User: The target is a SpoIIAA-like protein from Micromonosporaceae.

Target sequence: MITKIGQEGNVLGYEVAGKLTEQEYHDLYRELRAVIAEYGSVSVLGRLPDDSLPGMGLSAIDDRLRFAREHLTDIDRAAVVGGNRVAEWVTRASDTMTPIELRHFHAGAEQQAWDWLRRARPV

Starting nanobody, numbered sequentially along the chain: EVQLVESGGGLVQPGGSLRLSCVGSGRIFRFFIMGWYRQAPGQEPEFLARIFNDGSTDYADSVKGRFTISRDLAKSTVYLQMDYLKPEDTAVYYCNAFLIVLGISAWGQGTQVTVSS

This is the structural model for those sequences.
Amino acid sequence: MITKIGQEGNVLGYEVAGKLTEQEYHDLYRELRAVIAEYGSVSVLGRLPDDSLPGMGLSAIDDRLRFAREHLTDIDRAAVVGGNRVAEWVTRASDTMTPIELRHFHAGAEQQAWDWLRRARPV
Amino acid sequence: EVQLVESGGGLVQPGGSLRLSCVGSGRIFRFFIMGWYRQAPGQEPEFLARIFNDGSTDYADSVKGRFTISRDLAKSTVYLQMDYLKPEDTAVYYCNAFLIVLGISAWGQGTQVTVSS
């Protein structure tokens, strides 16, 4: 289940709990594409209240790489708000040379995540 | 256009070894957490191994010490070395690519491994 929790310009926030359906992924990617079209880029906050990562499900084979292939360089920053398990995964995933800046924030620091995502756009 | 292609499956005797390969296309391969899963008929899918972007690895207890995940970033390939194979290891084996930023996941078509005398 995915719920939009806020937007400030090209910064989009979502809460993600449990598994996402194909329709939910489609709606997310449509919104990301629309923001990229309007602003040239997008930054994303993901709130993970279950301390678990979406899209790791063992359901039927699913190829969603087209969005990443088309738009990976259009994402400026990604903030992941979650507990210690999410923090561990973000740390181990951060040894890449991707243009996306990836950072973890604990639930008590979610406002700092929003502030950090906004700073990707100098005034 | 971005694909994961598994190979190396087949028929092997108990106690034998196989090396599975999963070739990814595209220059973004190194950005993904790569993993191996399996599913036997009538069973739930089972996590086996994963390798993170920093090179660290996780293994399921059921295969620890017998299976080894590795990768060759220059060839966009992840491997699963399977030693001391047992009839219980008979399943379809799947390669997985996961990009944490957007929860993007991709799976290969699967390769059959059969351990039988």

Reply: All structures and effects of edits here are inferred from a model's predictions rather than measured.

User: The first mutant changes the binder's phenylalanine 52 to valine. This CDR2 ring lies against target Trp89 and Arg92. Is the mutant predicted to hold on as well as before?

Reply: No, far less well, and the model cannot place it reliably. Valine probably lacks the reach and flat face to cover those large side chains. The starting design remains the reference.

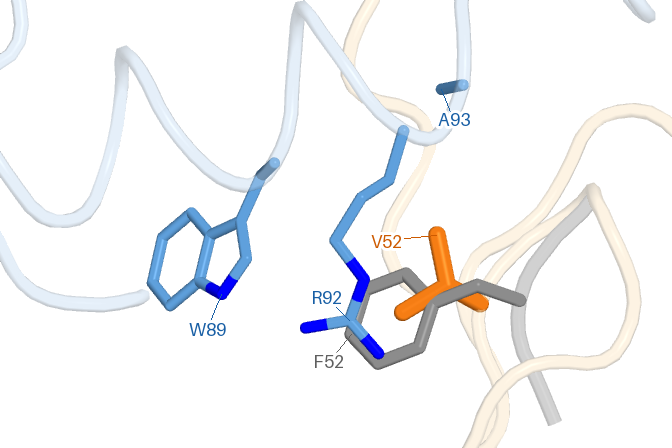
Phenylalanine 52 to valine near target Trp89 and Arg92, with the old side chain gray, the new one orange and target residues blue. These views use one predicted model apiece and draw its polar contacts as dashes; only those that persist from model to model count as bonds in the text.

User: Give me a call on aspartate 58 to arginine with glycine 103 to aspartate: keep, cut or indifferent? Asp58 forms a salt bridge with target Arg92, and Gly103's backbone hydrogen-bonds to target Tyr25.

Reply: Cut; predicted binding worsens sharply, with no dependable pose. Either edit could be responsible: one sets a positive charge against Arg92, and the other may bury a negative charge among hydrophobic residues.

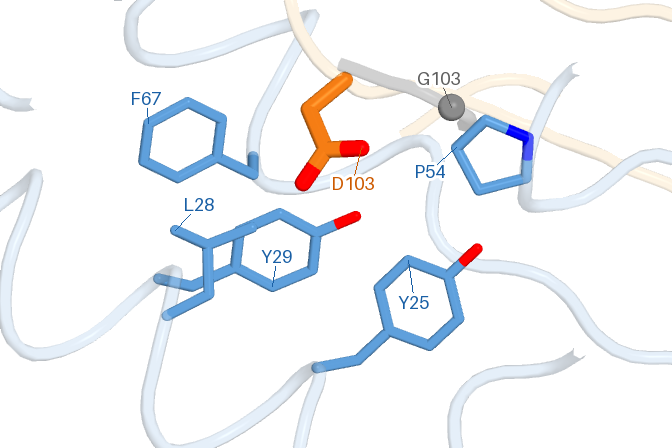
Glycine 103 to aspartate, laid onto the reference pose, near target Tyr25, Leu28 and Phe67.

User: Would glycine 103 to leucine, at that same CDR3 contact with target Tyr25, strengthen the predicted grip?

Reply: Yes, it does in the model, and this becomes the reference. Leu103 keeps the backbone hydrogen bond and reaches target Val16. The pose shifts, bringing binder Val101 against target Ile75. Leucine plausibly fills hydrophobic space that glycine leaves empty.

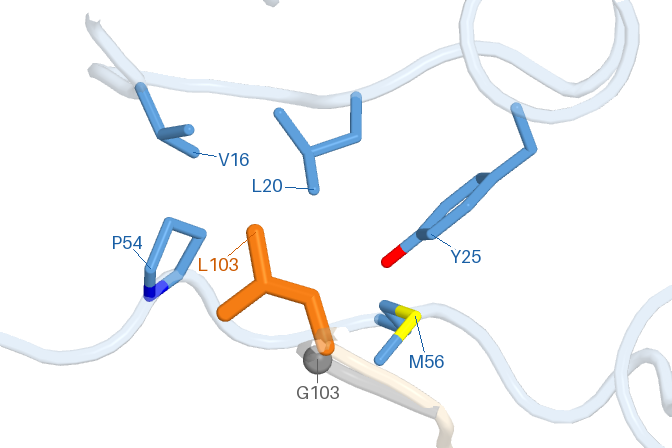
Glycine 103 to leucine near target Val16, Leu20 and Tyr25.

User: Rank isoleucine 100 to leucine with serine 105 to lysine against the reference. Binder Ile100 touches target Leu53, Trp89 and Ala93; Ser105 touches target Met56.

Reply: The mutant is predicted to be stronger, so both edits carry forward. Leu100 now meets target Val90, Lys105 stays on Met56, and binder Leu103 gains target Leu20 and Pro54. CDR3 may be seated better, though neither edit can be credited separately.

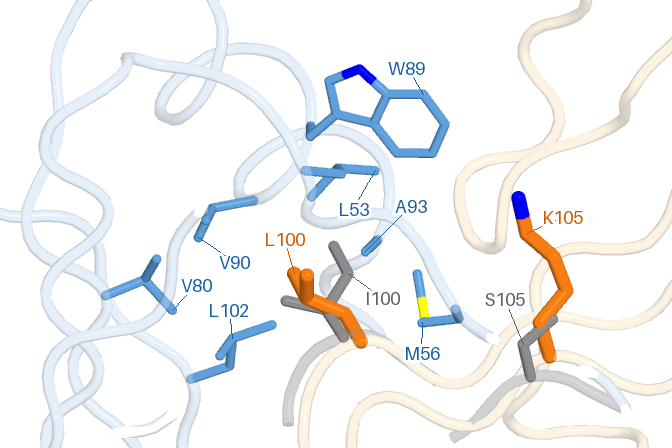
Isoleucine 100 to leucine and serine 105 to lysine near target Leu53, Met56 and Val90.

User: Describe the effect of serine 56 to asparagine, phenylalanine 98 to leucine and leucine 99 to phenylalanine. Ser56 hydrogen-bonds to target Arg92, Phe98 contacts target Leu53, Met56 and Trp89, and Leu99 grazes target Ala68 and Leu72.

Reply: Predicted binding is much weaker than the reference's, and the placement is uncertain. A disturbed hydrogen bond or a crowded CDR3 could explain it, but the edits cannot be separated.

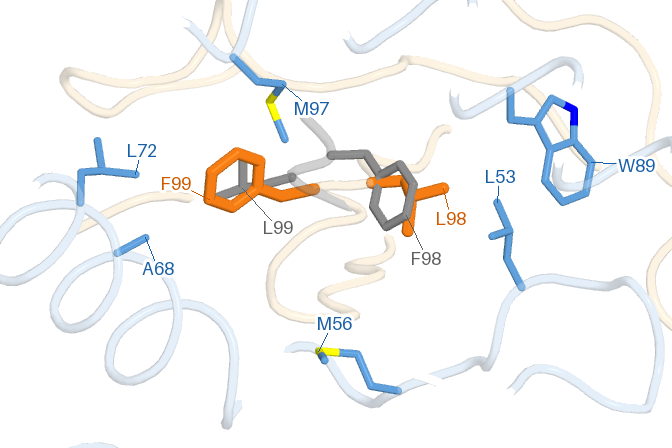
Phenylalanine 98 to leucine and leucine 99 to phenylalanine near target Met56, Leu72 and Trp89.

User: Does the modelled hold survive aspartate 54 to tryptophan, threonine 57 to asparagine and leucine 99 to glycine? Asp54 and Thr57 make backbone hydrogen bonds with target Arg92; Leu99 skims target Ala68 and Leu72.

Reply: No, the modelled hold is far poorer, and no clear pose emerges. Tryptophan may crowd the CDR2 turn, or glycine may make CDR3 too flexible.

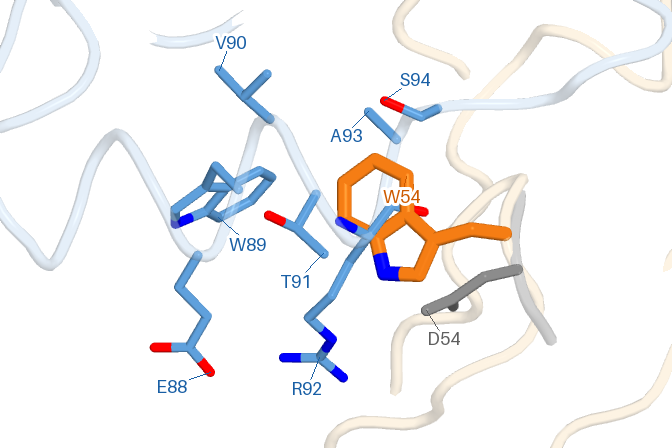
Aspartate 54 to tryptophan, laid onto the reference pose, near target Thr91, Arg92 and Ser94.

User: Keep or cut leucine 100 to phenylalanine with leucine 102 to valine? Leu100 touches target Val90. Binder Leu102 contacts target Phe67, Ala68 and Ile75, and its backbone hydrogen-bonds to target Tyr29.

Reply: Cut; predicted binding drops steeply, without a trustworthy pose. Both residues stay hydrophobic, so shape may be the problem: too bulky at 100, or too short and branched at 102.

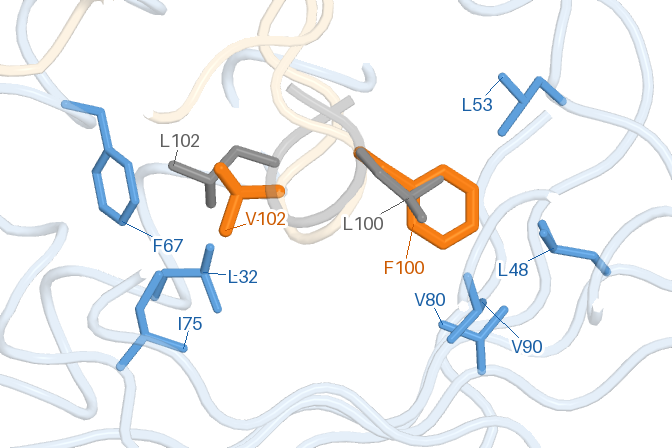
Leucine 100 to phenylalanine and leucine 102 to valine near target Phe67, Ile75 and Val90.

User: Would phenylalanine 31 to leucine with leucine 100 to proline tighten the modelled grip? Phe31, in CDR1, rests on target Leu72, Thr98 and Pro99, and Leu100 on target Val90.

Reply: No, the modelled grip weakens greatly, leaving the pose unresolved. Proline could distort the CDR3 backbone, and leucine covers less surface than the ring it replaces.

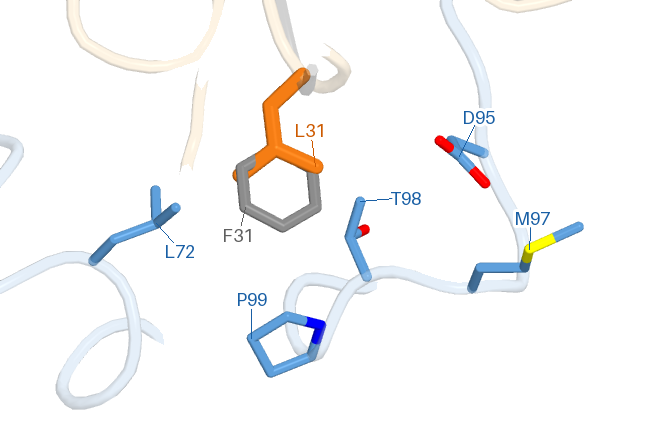
Phenylalanine 31 to leucine near target Leu72, Thr98 and Pro99.

User: How does phenylalanine 29 to isoleucine with serine 56 to methionine rank? Binder Phe29 touches target Leu65, and Ser56 hydrogen-bonds to target Arg92.

Reply: The reference is predicted to bind far more strongly; the mutant finds no convincing position. Methionine lacks serine's hydrogen-bonding hydroxyl, and losing the ring at 29 may also unsettle CDR1.

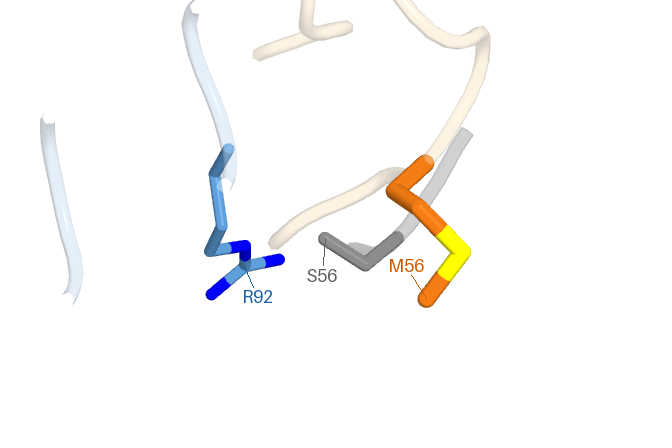
Serine 56 to methionine beside target Arg92.

User: Describe the mutant with only phenylalanine 98 to isoleucine. The ring contacts target Leu53, Met56 and Trp89.

Reply: It is predicted to bind more tightly and becomes the reference. Ile98 keeps Trp89, while binder Leu100 takes over the Leu53 contact. Isoleucine's particular shape may let the loop settle, but the contacts do not clearly explain the gain.

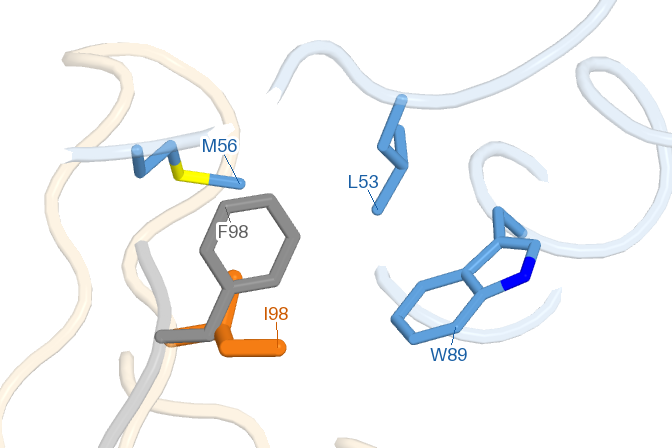
Phenylalanine 98 to isoleucine near target Leu53, Met56 and Trp89.

User: With aspartate 54 to asparagine, is the binder expected to hold on as well? Asp54 leans on target Arg92, and their backbones hydrogen-bond.

Reply: Yes, about equally well in the prediction, so the reference stays. Asn54 preserves these contacts, suggesting that the negative charge here matters little.

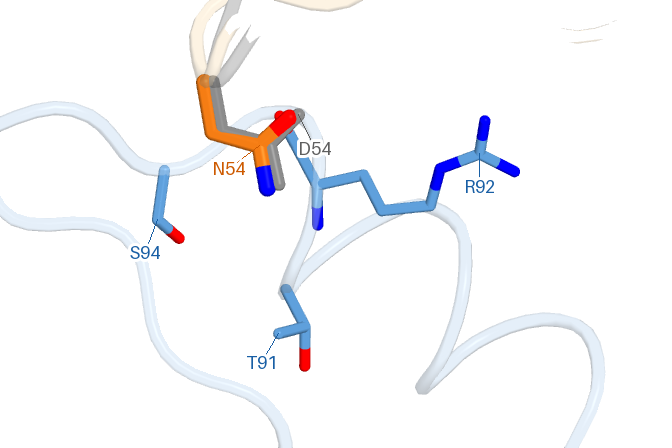
Aspartate 54 to asparagine near target Thr91, Arg92 and Ser94.

User: What is the call on leucine 103 to tyrosine with lysine 105 to histidine? Leu103 contacts target Val16, Leu20 and Tyr25, and Lys105 contacts target Met56.

Reply: Cut; predicted binding is far worse. Tyr103 keeps the backbone bond to Tyr25 but trades packing there for target Leu48 and Pro54, and binder Val101 leaves target Ile100. His105 stays on Met56. The larger, more polar tyrosine may displace the loop, although histidine could contribute.

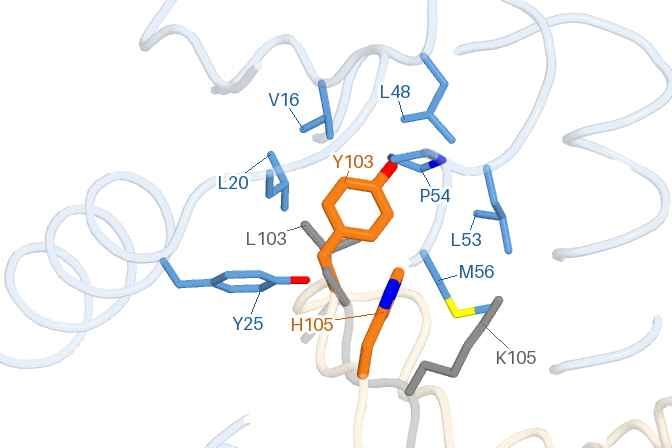
Leucine 103 to tyrosine and lysine 105 to histidine near target Val16, Tyr25, Leu48 and Met56.

User: Would asparagine 53 to alanine improve the predicted grip? Asn53 touches target Ala93 and shares a backbone hydrogen bond with target Arg92.

Reply: No, predicted binding weakens greatly. Ala53 loses both and touches target Thr96 instead, while binder Leu103 stops packing against target Leu20 and Tyr25. Asparagine probably helps shape the CDR2 turn, so even a backbone bond can depend on the side chain.

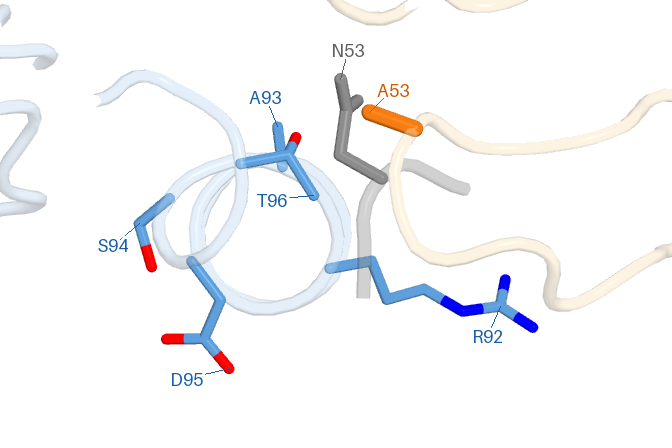
Asparagine 53 to alanine near target Arg92, Ala93 and Thr96.

User: Rank phenylalanine 31 to isoleucine, phenylalanine 52 to tyrosine and isoleucine 98 to valine together. On the target, Phe31 covers Leu72, Thr98 and Pro99, Phe52 meets Trp89 and Arg92, and Ile98 touches Trp89.

Reply: The reference is far stronger in the model, which cannot settle on a pose for the mutant. Smaller side chains at 31 and 98 may leave gaps, but no single edit can be blamed.

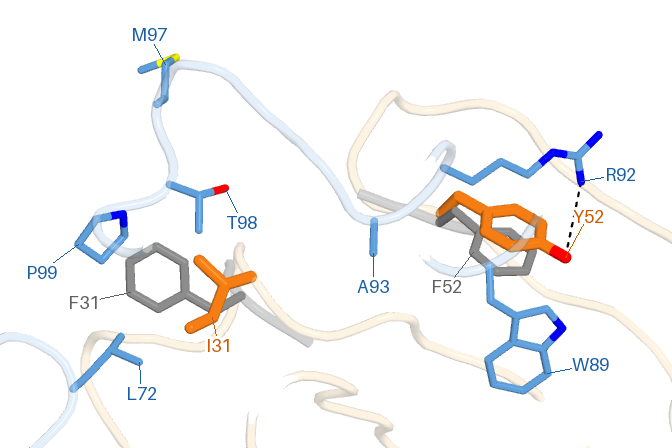
Phenylalanine 31 to isoleucine and phenylalanine 52 to tyrosine near target Leu72, Trp89, Arg92 and Pro99.

User: Describe phenylalanine 31 to methionine alone, on that same target patch of Leu72, Thr98 and Pro99.

Reply: It is predicted to bind more weakly than the reference. Met31 keeps Leu72 and Thr98 but exchanges Pro99 for target Ile100, and binder Ile28 loses target Arg69. A flexible chain seems to fit less well than phenylalanine's flat ring.

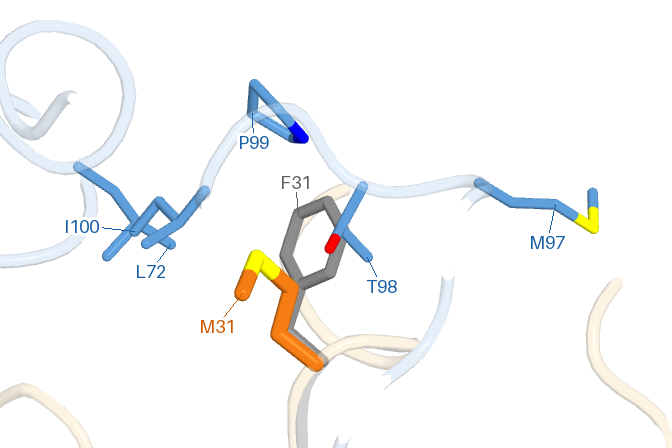
Phenylalanine 31 to methionine near target Leu72, Thr98, Pro99 and Ile100.

User: Does the modelled hold persist with phenylalanine 31 to tyrosine, leucine 99 to asparagine and leucine 103 to glycine? Phe31 sits on that patch, Leu99 brushes target Ala68 and Leu72, and Leu103 meets target Val16, Leu20 and Tyr25.

Reply: No, the modelled hold is much weaker, with no reliable pose. Glycine undoes an earlier gain, and the other edits add polar groups beside hydrophobic surface; any could contribute.

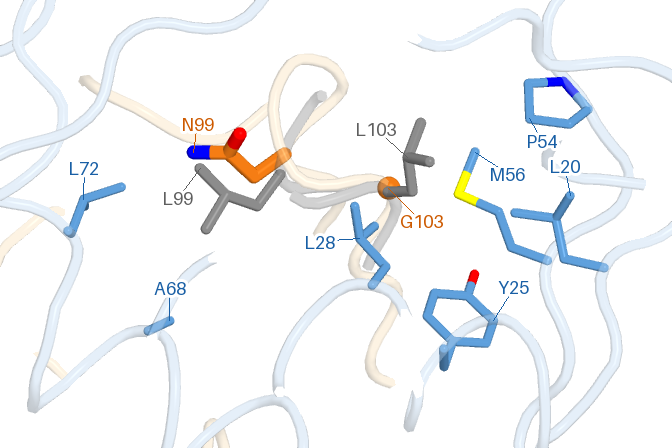
Leucine 103 to glycine and leucine 99 to asparagine, laid onto the reference pose, near target Leu20, Tyr25 and Leu72.

User: Give me a call on phenylalanine 52 to tyrosine, aspartate 54 to asparagine and alanine 106 to leucine. Phe52 contacts target Trp89 and Arg92, Asp54 contacts Arg92, and Ala106 contacts target Ile61.

Reply: Keep; predicted binding improves, making this the reference. Each position retains its partners, and the binder's framework adds hydrogen bonds, from Gln3 to target Asp62 and Arg69 and from Ser25 to Arg69. Since Asn54 alone makes little difference, the gain may come from Tyr52, from Leu106 covering Ile61 better, or from the combination.

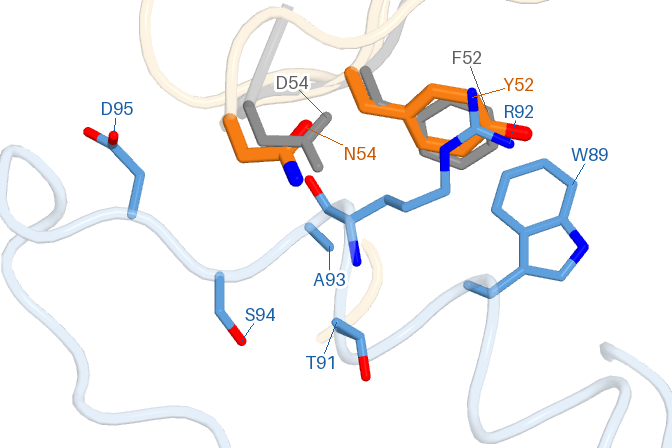
Phenylalanine 52 to tyrosine and aspartate 54 to asparagine near target Trp89 and Arg92.

User: Would aspartate 58 to alanine, isoleucine 104 to tryptophan and leucine 106 to glutamate strengthen the predicted grip? Asp58 pairs with target Arg92, Ile104 touches target Arg64, and Leu106 touches target Ile61.

Reply: No, the predicted grip is far weaker. Trp104 adds target Tyr25 and Leu65, and Glu106 forms a salt bridge with Arg64. However, Ala58 hardly reaches Arg92, and the framework bonds to target Arg69 disappear. Those losses, or strain from the bulky tryptophan, may outweigh the new contacts.

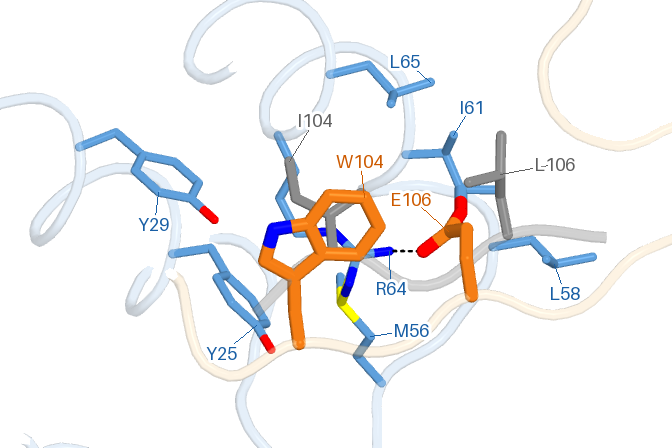
Isoleucine 104 to tryptophan and leucine 106 to glutamate near target Tyr25, Ile61, Arg64 and Leu65.

User: Rank leucine 102 to isoleucine against the reference. Binder Leu102 nestles against target Phe67, Ala68 and Ile75, with a backbone hydrogen bond to target Tyr29.

Reply: The reference is predicted to bind much more strongly. Ile102 keeps the hydrogen bond, Phe67 and Ala68 but loses Ile75, and binder Phe32 leaves target Leu65. Branching next to the backbone probably fits poorly here, which may also apply to the earlier valine.

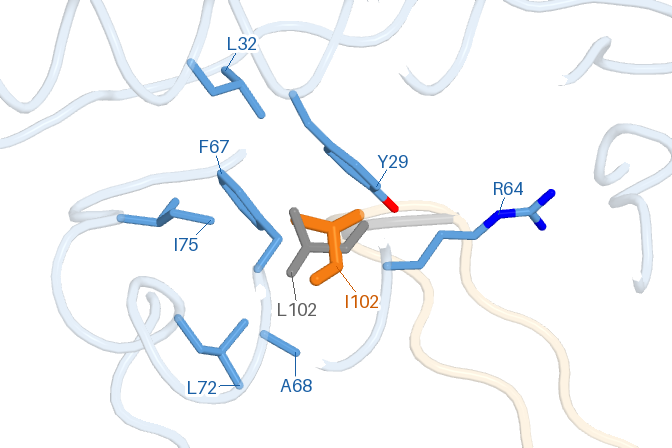
Leucine 102 to isoleucine near target Tyr29, Phe67, Ala68 and Ile75.

User: Which design is best overall, and what does this target want?

Reply: The best carries Tyr52, Asn54, Ile98, Leu100, Leu103, Lys105 and Leu106. It has a confidently modelled interface and is predicted to bind far better than the start.

Its sequence: EVQLVESGGGLVQPGGSLRLSCVGSGRIFRFFIMGWYRQAPGQEPEFLARIYNNGSTDYADSVKGRFTISRDLAKSTVYLQMDYLKPEDTAVYYCNAILLVLLIKLWGQGTQVTVSS

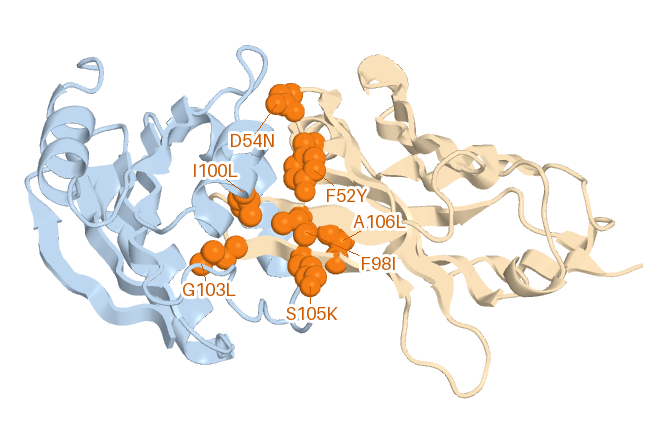
The final complex, with the target pale blue, the binder pale orange and side chains differing from the start as orange spheres.

The predictions favor a CDR3 with closely fitted aliphatic side chains. Binder Leu102 suits target Phe67, Ala68 and Ile75, Leu103 suits target Val16, Leu20 and Tyr25, and Ile98 suits target Met56 and Trp89. Leu100, Lys105 and Leu106 have support only in combinations. In CDR1, phenylalanine is favored at 31, against target Leu72, Thr98 and Pro99.

Around target Trp89 and Arg92, the predictions favor an aromatic ring at binder position 52 and asparagine at 53, with aspartate or asparagine at 54. Ser56 and Asp58 look worth keeping for their bonds to Arg92, though neither is changed alone.

They disfavor valine at 52, alanine at 53, methionine at 31 and isoleucine at 102. On the weaker evidence of combined edits, also avoid proline or phenylalanine at 100, aspartate or tyrosine at 103, and replacing Leu99. Shape appears to matter as much as hydrophobicity, since even exchanging leucine for its isomer can sharply lower predicted binding.